**Supplementary Note: Sequential residue swaps in a two-helix minibinder against a DUF4258 domain-containing protein**

The target is a DUF4258 domain-containing protein from a Hydrogenedentes bacterium.

Target sequence: MRVQSFMGKATLEGLHQMDILINDWIKKNKPKIIQINQCPCTIIRHDGRDQETIIVITILYEESESKEW

Starting binder, the first template: SYDIYEELIAYVQQQQQQAQQALEAALEASSGGGGGEDEEQQKQKVMQMFQALARQNHAELMAKIRELLEKEEKKKKKKKS

Modelled complex:
């Protein structure tokens, strides 16, 4: 079993880029996905006015029978 | 600001590698102790460990965020002098 992580900003563009990266990874590796964990992490600067949220997605999966080419 | 994001990307990648190693170690220990290697039982153990690792990694990531923000503030004060 293996672990793959993805990180992105919780913005429209960030979520779209994460979708593209995850889908491309799935197409390339054809994983048997066992479990997905989503973890939103808030970054607070100054008096909380400059809040950003990142999302870390971690996937527990099994490699397909053949992971070559 | 951009520096903290890039450092977080690297930190998450490190967390991924450590989680992978912990899961592999747990699988190896299970095969040595079990004998009756029920694939389903072993899978359930790995899923529970994955969830625990995810919670621990979240806490550590939040701590890392606070650390990097403190360093960012200190650098700003130095550069204003």
């Amino acid at each position: 079993m293996r672990v793959q992580s993805f990180m992105g900003k919780a913005t429209l563009e960030g979520l779209h880029q994460m979708d593209i990266l995850i889908n491309d990874w799935i197409k390339k590796n054809k994983p048997k996905i066992i479990q997905i964990n989503q973890c939103p992490c808030t970054i607070i600067r100054h008096d909380g006015r400059d809040q950003e949220t990142i999302i870390v997605i971690t996937i527990l999966y099994e490699e397909s029978e053949s992971k070559e080419w | 600001s951009y520096d903290i994001y890039e450092e977080l990307i690297a930190y998450v990648q490190q967390q991924q590698q450590q989680a992978q190693q912990a899961l592999e170690a747990a699988l190896e220990a299970s095969s040595g102790g079990g004998g009756g290697e029920d694939e389903e039982q072993q899978k359930q153990k790995v899923m529970q460990m994955f969830q625990a690792l995810a919670r621990q990694n979240h806490a550590e990531l939040m701590a890392k965020i606070r650390e990097l923000l403190e360093k960012e503030e200190k650098k700003k004060k130095k550069k204003k002098s």

Structures and outcomes alike are computed, not measured: each swap is judged from a predicted model of the complex and the score given to its interface.

1. The first round tests Tyr5→Trp/Leu8→Ile/Phe50→His/Glu72→Gln on the starting binder. In helix 1, Tyr5 lies against the target's Met7, Lys9 and Ile54, and Leu8 against its Met7. In helix 2, Phe50 fills a patch formed by target Val3, Gln35, Asn37, Thr58, Ile59 and Leu60, while Glu72 forms a salt bridge with target Arg45. The four-fold variant ranks far worse than the template, which stays in place. His50 now hydrogen-bonds to target Gln35, Asn37 and Thr58 but no longer reaches Val3; Trp5 loses Met7, Ile8 shifts to Ile43, and Gln72 only grazes Arg45. One likely factor is that glutamine, being neutral, cannot replace the salt bridge, though the round does not separate the four swaps.

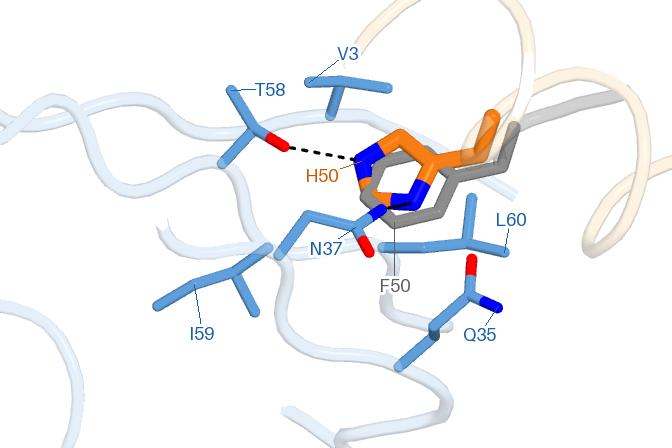
Close-up of Phe50→His, with the old side chain in gray, the new one in orange and target residues Val3, Gln35, Asn37, Thr58, Ile59 and Leu60 in blue. Throughout, dashed lines are the polar contacts of just the one model drawn; the text counts only contacts that most of the models share.

2. Next comes Leu8→Ser/Leu69→Gln/Glu72→Gly/Lys76→Gln. In the template, Leu8 touches target Met7, Leu69 near the end of helix 2 covers target Ile43 and Arg45, Glu72 holds its salt bridge with Arg45, and Lys76 only brushes target His46. This combination also ranks far worse, and the template is unchanged. The model does not settle on a reliable pose, so no new contacts can be read. The set removes two greasy side chains and one charge from the interface, which plausibly weakens the predicted binding, but the share of each swap is unknown.

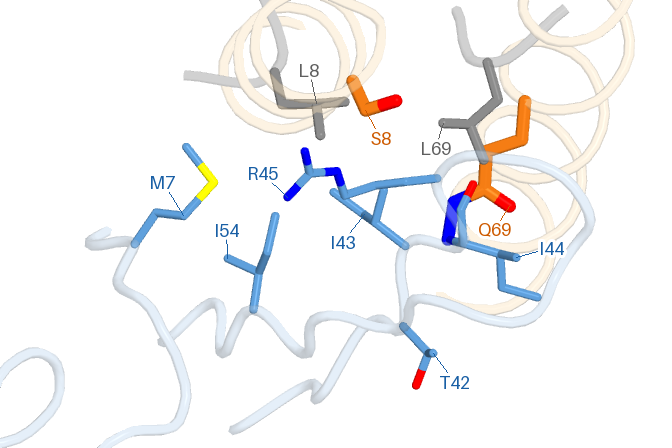
Close-up of Leu8→Ser and Leu69→Gln, with target residues Met7, Thr42, Ile43, Ile44, Arg45 and Ile54.

3. This round combines Tyr5→Ile/Leu61→Phe/Glu72→Asp/Glu73→Arg. Tyr5 contacts target Met7, Lys9 and Ile54; Leu61, midway along helix 2, sits on target Cys41; Glu72 pairs with target Arg45; and Glu73 lies at the fringe of target His46. By the model, the variant is much less likely to bind, and the template carries on. Its placement is too uncertain to give contacts. Asp72 keeps the negative charge, so loss of charge at that position cannot be the explanation; the reversed charge at position 73 may contribute, but nothing here isolates it.

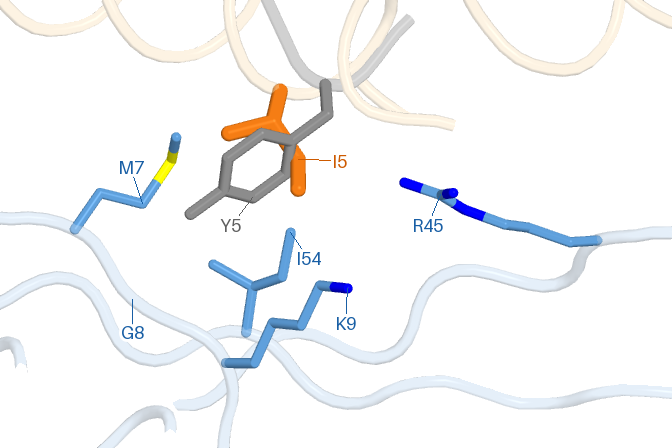
Close-up of Tyr5→Ile, with target residues Met7, Gly8, Lys9, Arg45 and Ile54.

4. A single swap follows, Gln20→Leu. Gln20 lies in helix 1, where its side chain hydrogen-bonds to the backbone of target Met1 and Val3 and also rests on target Arg2. The variant ranks far worse, so the template keeps Gln20. The predicted complex offers no dependable arrangement to inspect. Because only one residue differs, the drop belongs to this position: leucine is similar in size but cannot hydrogen-bond through its side chain, which probably leaves the target's backbone groups unsatisfied.

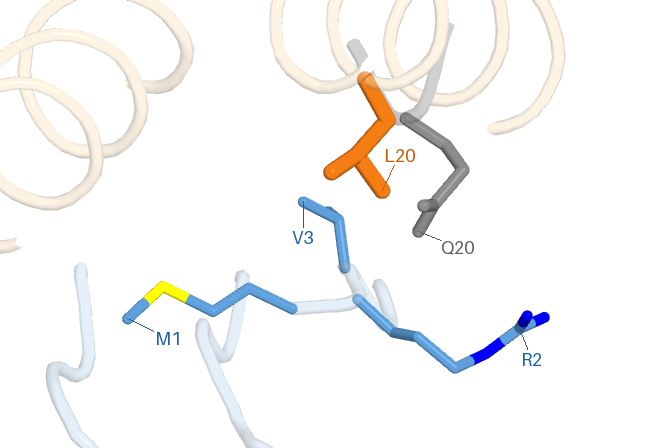
Close-up of Gln20→Leu, the variant laid onto the earlier design's pose, with target residues Met1, Arg2 and Val3.

5. Here the swaps are Gln20→Asp/Leu27→Glu/Phe50→Tyr/Leu69→Ala. Gln20 makes the backbone hydrogen bonds just described; Leu27, at the far end of helix 1, skims target Met1; Phe50 occupies its patch of Val3, Gln35, Asn37, Thr58, Ile59 and Leu60; and Leu69 covers target Ile43 and Arg45. The result is again far worse, with the template retained. No trustworthy pose emerges. Two of the swaps bring in negative charge and a third trims leucine to a small alanine, any of which could hurt; the effect of the hydroxyl added by Tyr50 cannot be judged separately.

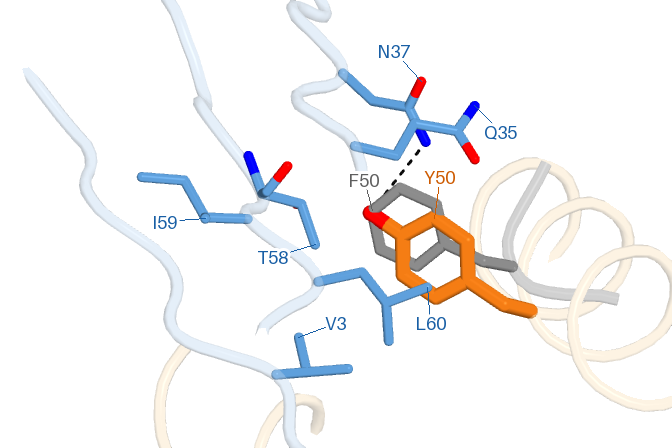
Close-up of Phe50→Tyr, with target residues Val3, Gln35, Asn37, Thr58, Ile59 and Leu60.

6. Tyr2→Phe is tried alone. Tyr2 belongs to the short loop ahead of helix 1 and has no lasting contact with the target. The ranking hardly moves, and the template stays as it is. Phe2 has no steady contact either. Removing a hydroxyl that touches nothing on the target would be expected to matter little.

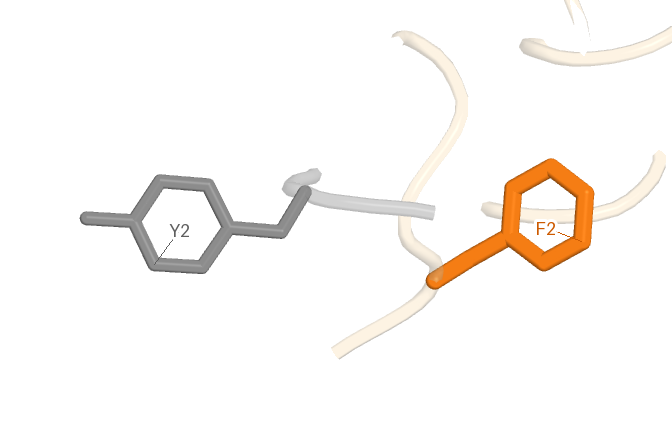
Close-up of Tyr2→Phe, the old binder laid onto the new pose, with no target residue close enough to be drawn.

7. The swap in this round is Ala54→Met. Ala54 sits in helix 2, one turn after Phe50, and its small side chain meets only target Asn37. The variant ranks better than the template and replaces it, so Met54 is carried forward. Met54 keeps Asn37 and adds target Thr58; elsewhere, Gln20 gains contact with target Val3, while Phe50 gives up Ile59. The longer, flexible methionine likely covers more of the surface than alanine can.

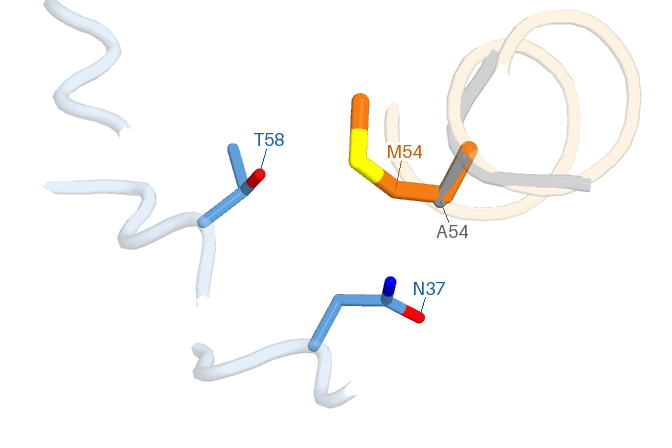
Close-up of Ala54→Met, with target residues Asn37 and Thr58.

8. With Met54 in the template, Ile4→Leu is tested by itself. Ile4, at the start of helix 1, comes only marginally near target Ile43. The outcome is about level, and the template keeps Ile4. Leu4 does lie against Ile43, and Gln20 gains a hydrogen bond to the backbone of target Met1 while losing its contact with Val3. Leucine and isoleucine are equally greasy and alike in size, so a small effect is unsurprising.

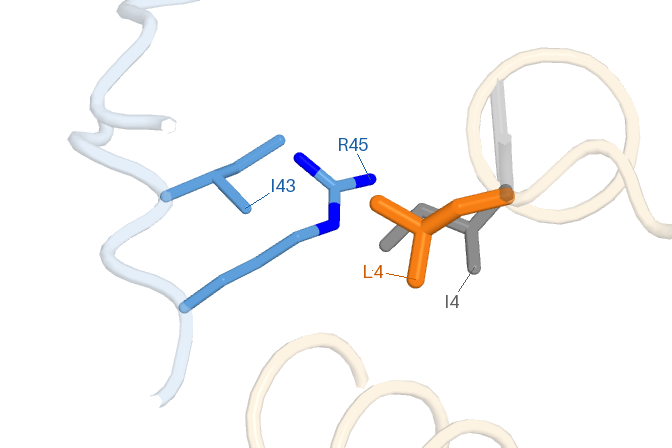
Close-up of Ile4→Leu, with target residues Ile43 and Arg45.

9. Glu24→Asp shortens an acidic side chain in helix 1 that makes only slight contact with target Met1. Its ranking is about the same as the template's, which is not replaced. Asp24 is equally peripheral. Gln20 again trades its Val3 contact for a hydrogen bond to the backbone of Met1. The charge is preserved at a position that contributes little, which fits the flat result.

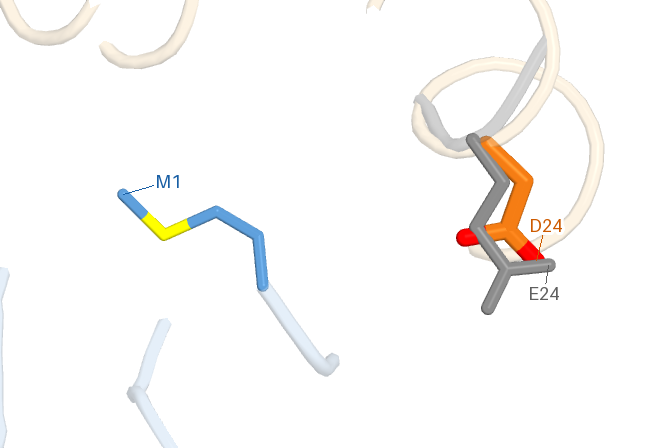
Close-up of Glu24→Asp, with target residue Met1.

10. Position 2 returns, now as Tyr2→Gly. The template's Tyr2 still has no steady partner on the target. There is no real change in rank, and Tyr2 remains. Gly2 touches nothing consistently, and Gln20 loses its contact with target Val3. Even removal of the whole side chain makes little predicted difference, which suggests that this loop residue lies outside the working interface.

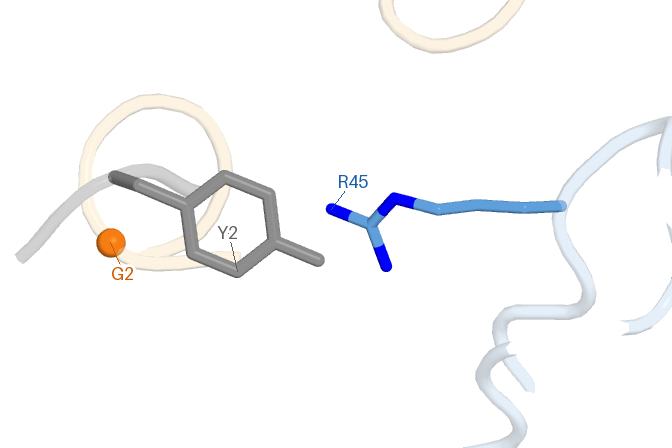
Close-up of Tyr2→Gly, with target residue Arg45.

11. Met54→Phe revisits the middle of helix 2. Met54 covers target Asn37 and Thr58. The phenylalanine variant ranks far worse, and Met54 is kept. Yet Phe54 holds both of those contacts and adds target Cys39, while Gln20 gains a hydrogen bond to the backbone of Met1 and Leu23 reaches Val3, at the cost of Gln20's own contact with Val3. The contact list therefore does not explain the fall. A rigid aromatic ring may fit less well here than flexible methionine, but that is only a guess.

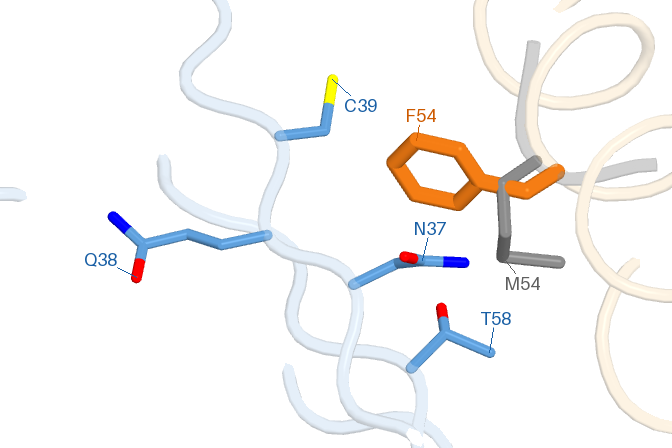
Close-up of Met54→Phe, with target residues Asn37, Gln38, Cys39 and Thr58.

12. Four swaps are made together: Ile4→Leu/Ile9→Gln/Gln16→Arg/Met62→Gln. Ile4 barely reaches target Ile43; Ile9 rests on target Met7; Gln16 lies along target Val3, Gln4 and Ser5, with hydrogen bonds to Gln4 and to the backbone of Ser5; and Met62 in helix 2 touches target Cys41. This variant ranks better, and all four swaps enter the template. Leu4 meets Ile43, Gln9 keeps Met7, and Arg16 still covers Val3, Gln4 and Ser5 while hydrogen-bonding to the backbone of Val3. Gln62 hardly meets Cys41, but Ile65 now does. Since Ile4→Leu is neutral alone in round 8, it probably does not account for the gain by itself; arginine's long, polar side chain may help, though its effect is not isolated.

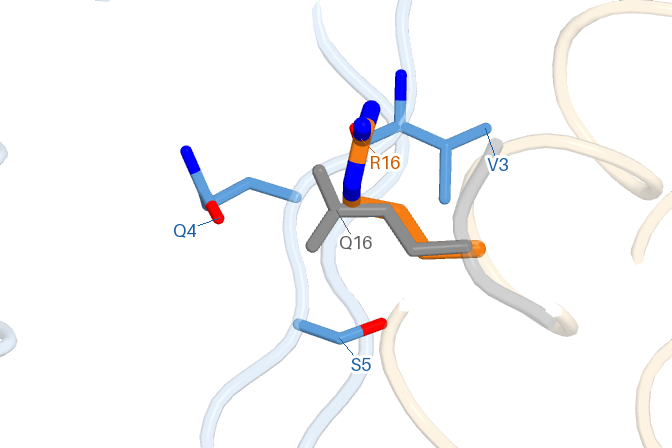
Close-up of Gln16→Arg, with target residues Val3, Gln4 and Ser5.

13. Glu24→His acts on the updated template, where Glu24 still has only a faint contact with target Met1. The rank stays about where it was, so Glu24 remains. His24 makes a hydrogen bond to the backbone of Met1, yet this brings no predicted benefit. One added polar contact at the rim of the interface may simply count for little.

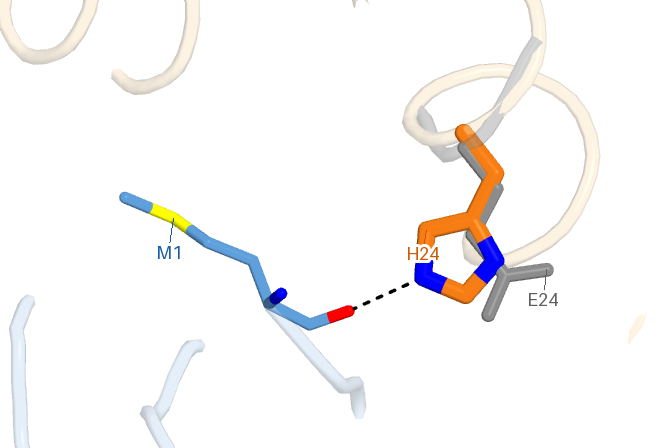
Close-up of Glu24→His, with target residue Met1.

14. Ala19→Asn alters a small helix 1 residue that lies just within reach of target Val3. The two designs rank about equally, and the template holds. Asn19 makes a fuller contact with Val3, but Gln51 in helix 2 loses its contact with target Gln35. The gain and the loss may offset each other.

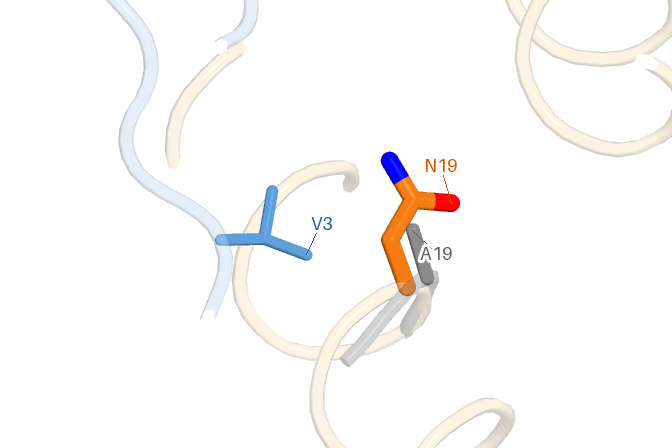
Close-up of Ala19→Asn, with target residue Val3.

15. The swaps are now Tyr5→Phe/Arg16→Trp/Phe50→Met/Glu73→Lys. In the current template, Tyr5 touches target Met7 and Lys9; Arg16 runs along Val3, Gln4 and Ser5 and hydrogen-bonds to the backbone of Val3; Phe50 covers Val3, Gln35, Asn37, Thr58 and Leu60; and Glu73 hydrogen-bonds to target His46. The combination ranks far worse, leaving the template untouched. The new side chains have no pose firm enough to describe. Trp16 gives up arginine's charge and Lys73 reverses glutamate's, so lost polar pairing is a reasonable suspect among four candidates.

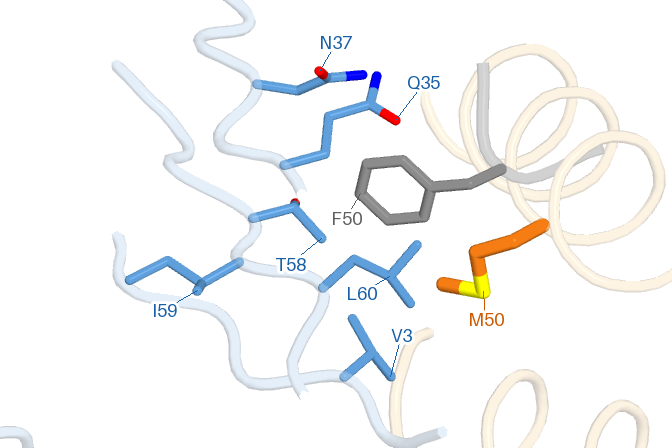
Close-up of Phe50→Met, with target residues Val3, Gln35, Asn37, Thr58, Ile59 and Leu60.

16. Leu4→Pro/Leu27→Ala/Phe50→Trp/His58→Asn come next. Leu4 lies on target Ile43, Leu27 on target Met1, Phe50 on its usual patch, and His58 in helix 2 on target Cys39. By the model, this set is far less likely to bind, and the template does not change. Pro4 and Ala27 have no stable contact; Trp50 retains Val3, Thr58 and Leu60 but loses Gln35 and Asn37; Asn58 keeps Cys39. Elsewhere, Leu69 loses Arg45 and Gln51 loses Gln35, whereas Leu23 and Met47 both gain Leu60. Proline is a poor fit for most helix positions, which may contribute, but the swaps are not separated.

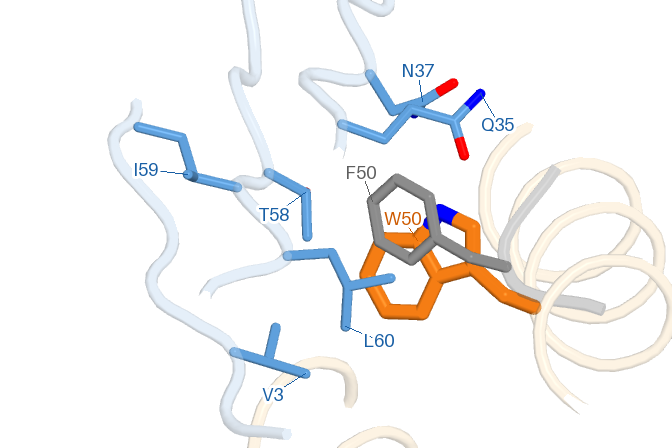
Close-up of Phe50→Trp, with target residues Val3, Gln35, Asn37, Thr58, Ile59 and Leu60.

17. This round makes Leu8→Phe/Gln20→Lys/Lys43→Leu/Glu73→Met. Leu8 rests on target Met7; Gln20 touches Arg2 and Val3 and hydrogen-bonds to the backbone of Val3; Lys43, at the start of helix 2, makes slight contact with Met1 and Ile34; and Glu73 hydrogen-bonds to His46. The variant ranks far worse, and the template is kept. Its interface is not resolved with confidence. Lys20 puts a positive charge where glutamine lies beside target Arg2, a plausible source of repulsion, but three other swaps accompany it.

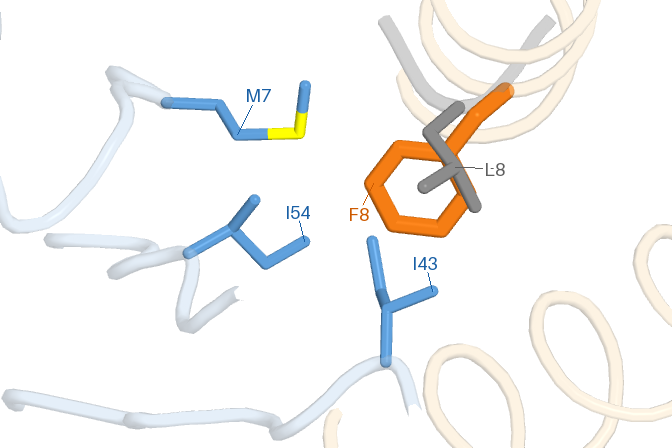
Close-up of Leu8→Phe, the variant laid onto the earlier design's pose, with target residues Met7, Ile43 and Ile54.

The best design overall is the template set in round 12, which differs from the starting binder by Ile4→Leu, Ile9→Gln, Gln16→Arg, Ala54→Met and Met62→Gln. It ranks better than the start, and its predicted interface is confident.

Final binder: SYDLYEELQAYVQQQRQQAQQALEAALEASSGGGGGEDEEQQKQKVMQMFQALMRQNHAELQAKIRELLEKEEKKKKKKKS

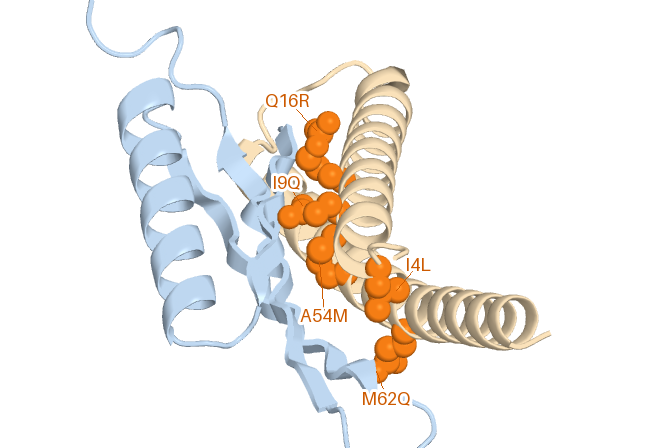
The whole final complex, with the target in pale blue, the binder in pale orange and the side chains that differ from the start shown as orange spheres.

What this target wants from a binder, as far as the predictions show, is two helices that lay greasy side chains across its strands and place polar ones at chosen points. The clearest single-residue evidence is at positions 20 and 54. Position 20 favors glutamine, whose side chain can hydrogen-bond to the target's backbone near Met1 and Val3; leucine alone is predicted to be far worse, and aspartate and lysine appear only in combinations that fail to improve. Position 54 favors methionine over alanine, and strongly over phenylalanine, so more contact is not always better.

Position 50 keeps phenylalanine, set against Val3, Asn37, Thr58 and Leu60. Histidine, tyrosine, methionine and tryptophan all occur in far worse sets, but none is tested alone, so the preference is suggestive only. The same caution applies to leucine at positions 8 and 69, facing Met7 and Ile43, and to tyrosine at position 5. At positions 72 and 73, glutamate suits Arg45 and His46; replacements there also come only in poorly ranked groups, including an aspartate that keeps the charge at 72. At position 16, arginine belongs to an improved set and tryptophan to a much worse one, which favors a long polar side chain without proving it.

Positions 2, 19 and 24 tolerate the single swaps tried, and position 4 accepts isoleucine or leucine alike. The predictions favor leaving glutamine 20 in place, keeping the greasy core and the acidic end of helix 2, avoiding a bulky ring at position 54, and testing grouped swaps one at a time before crediting any of them.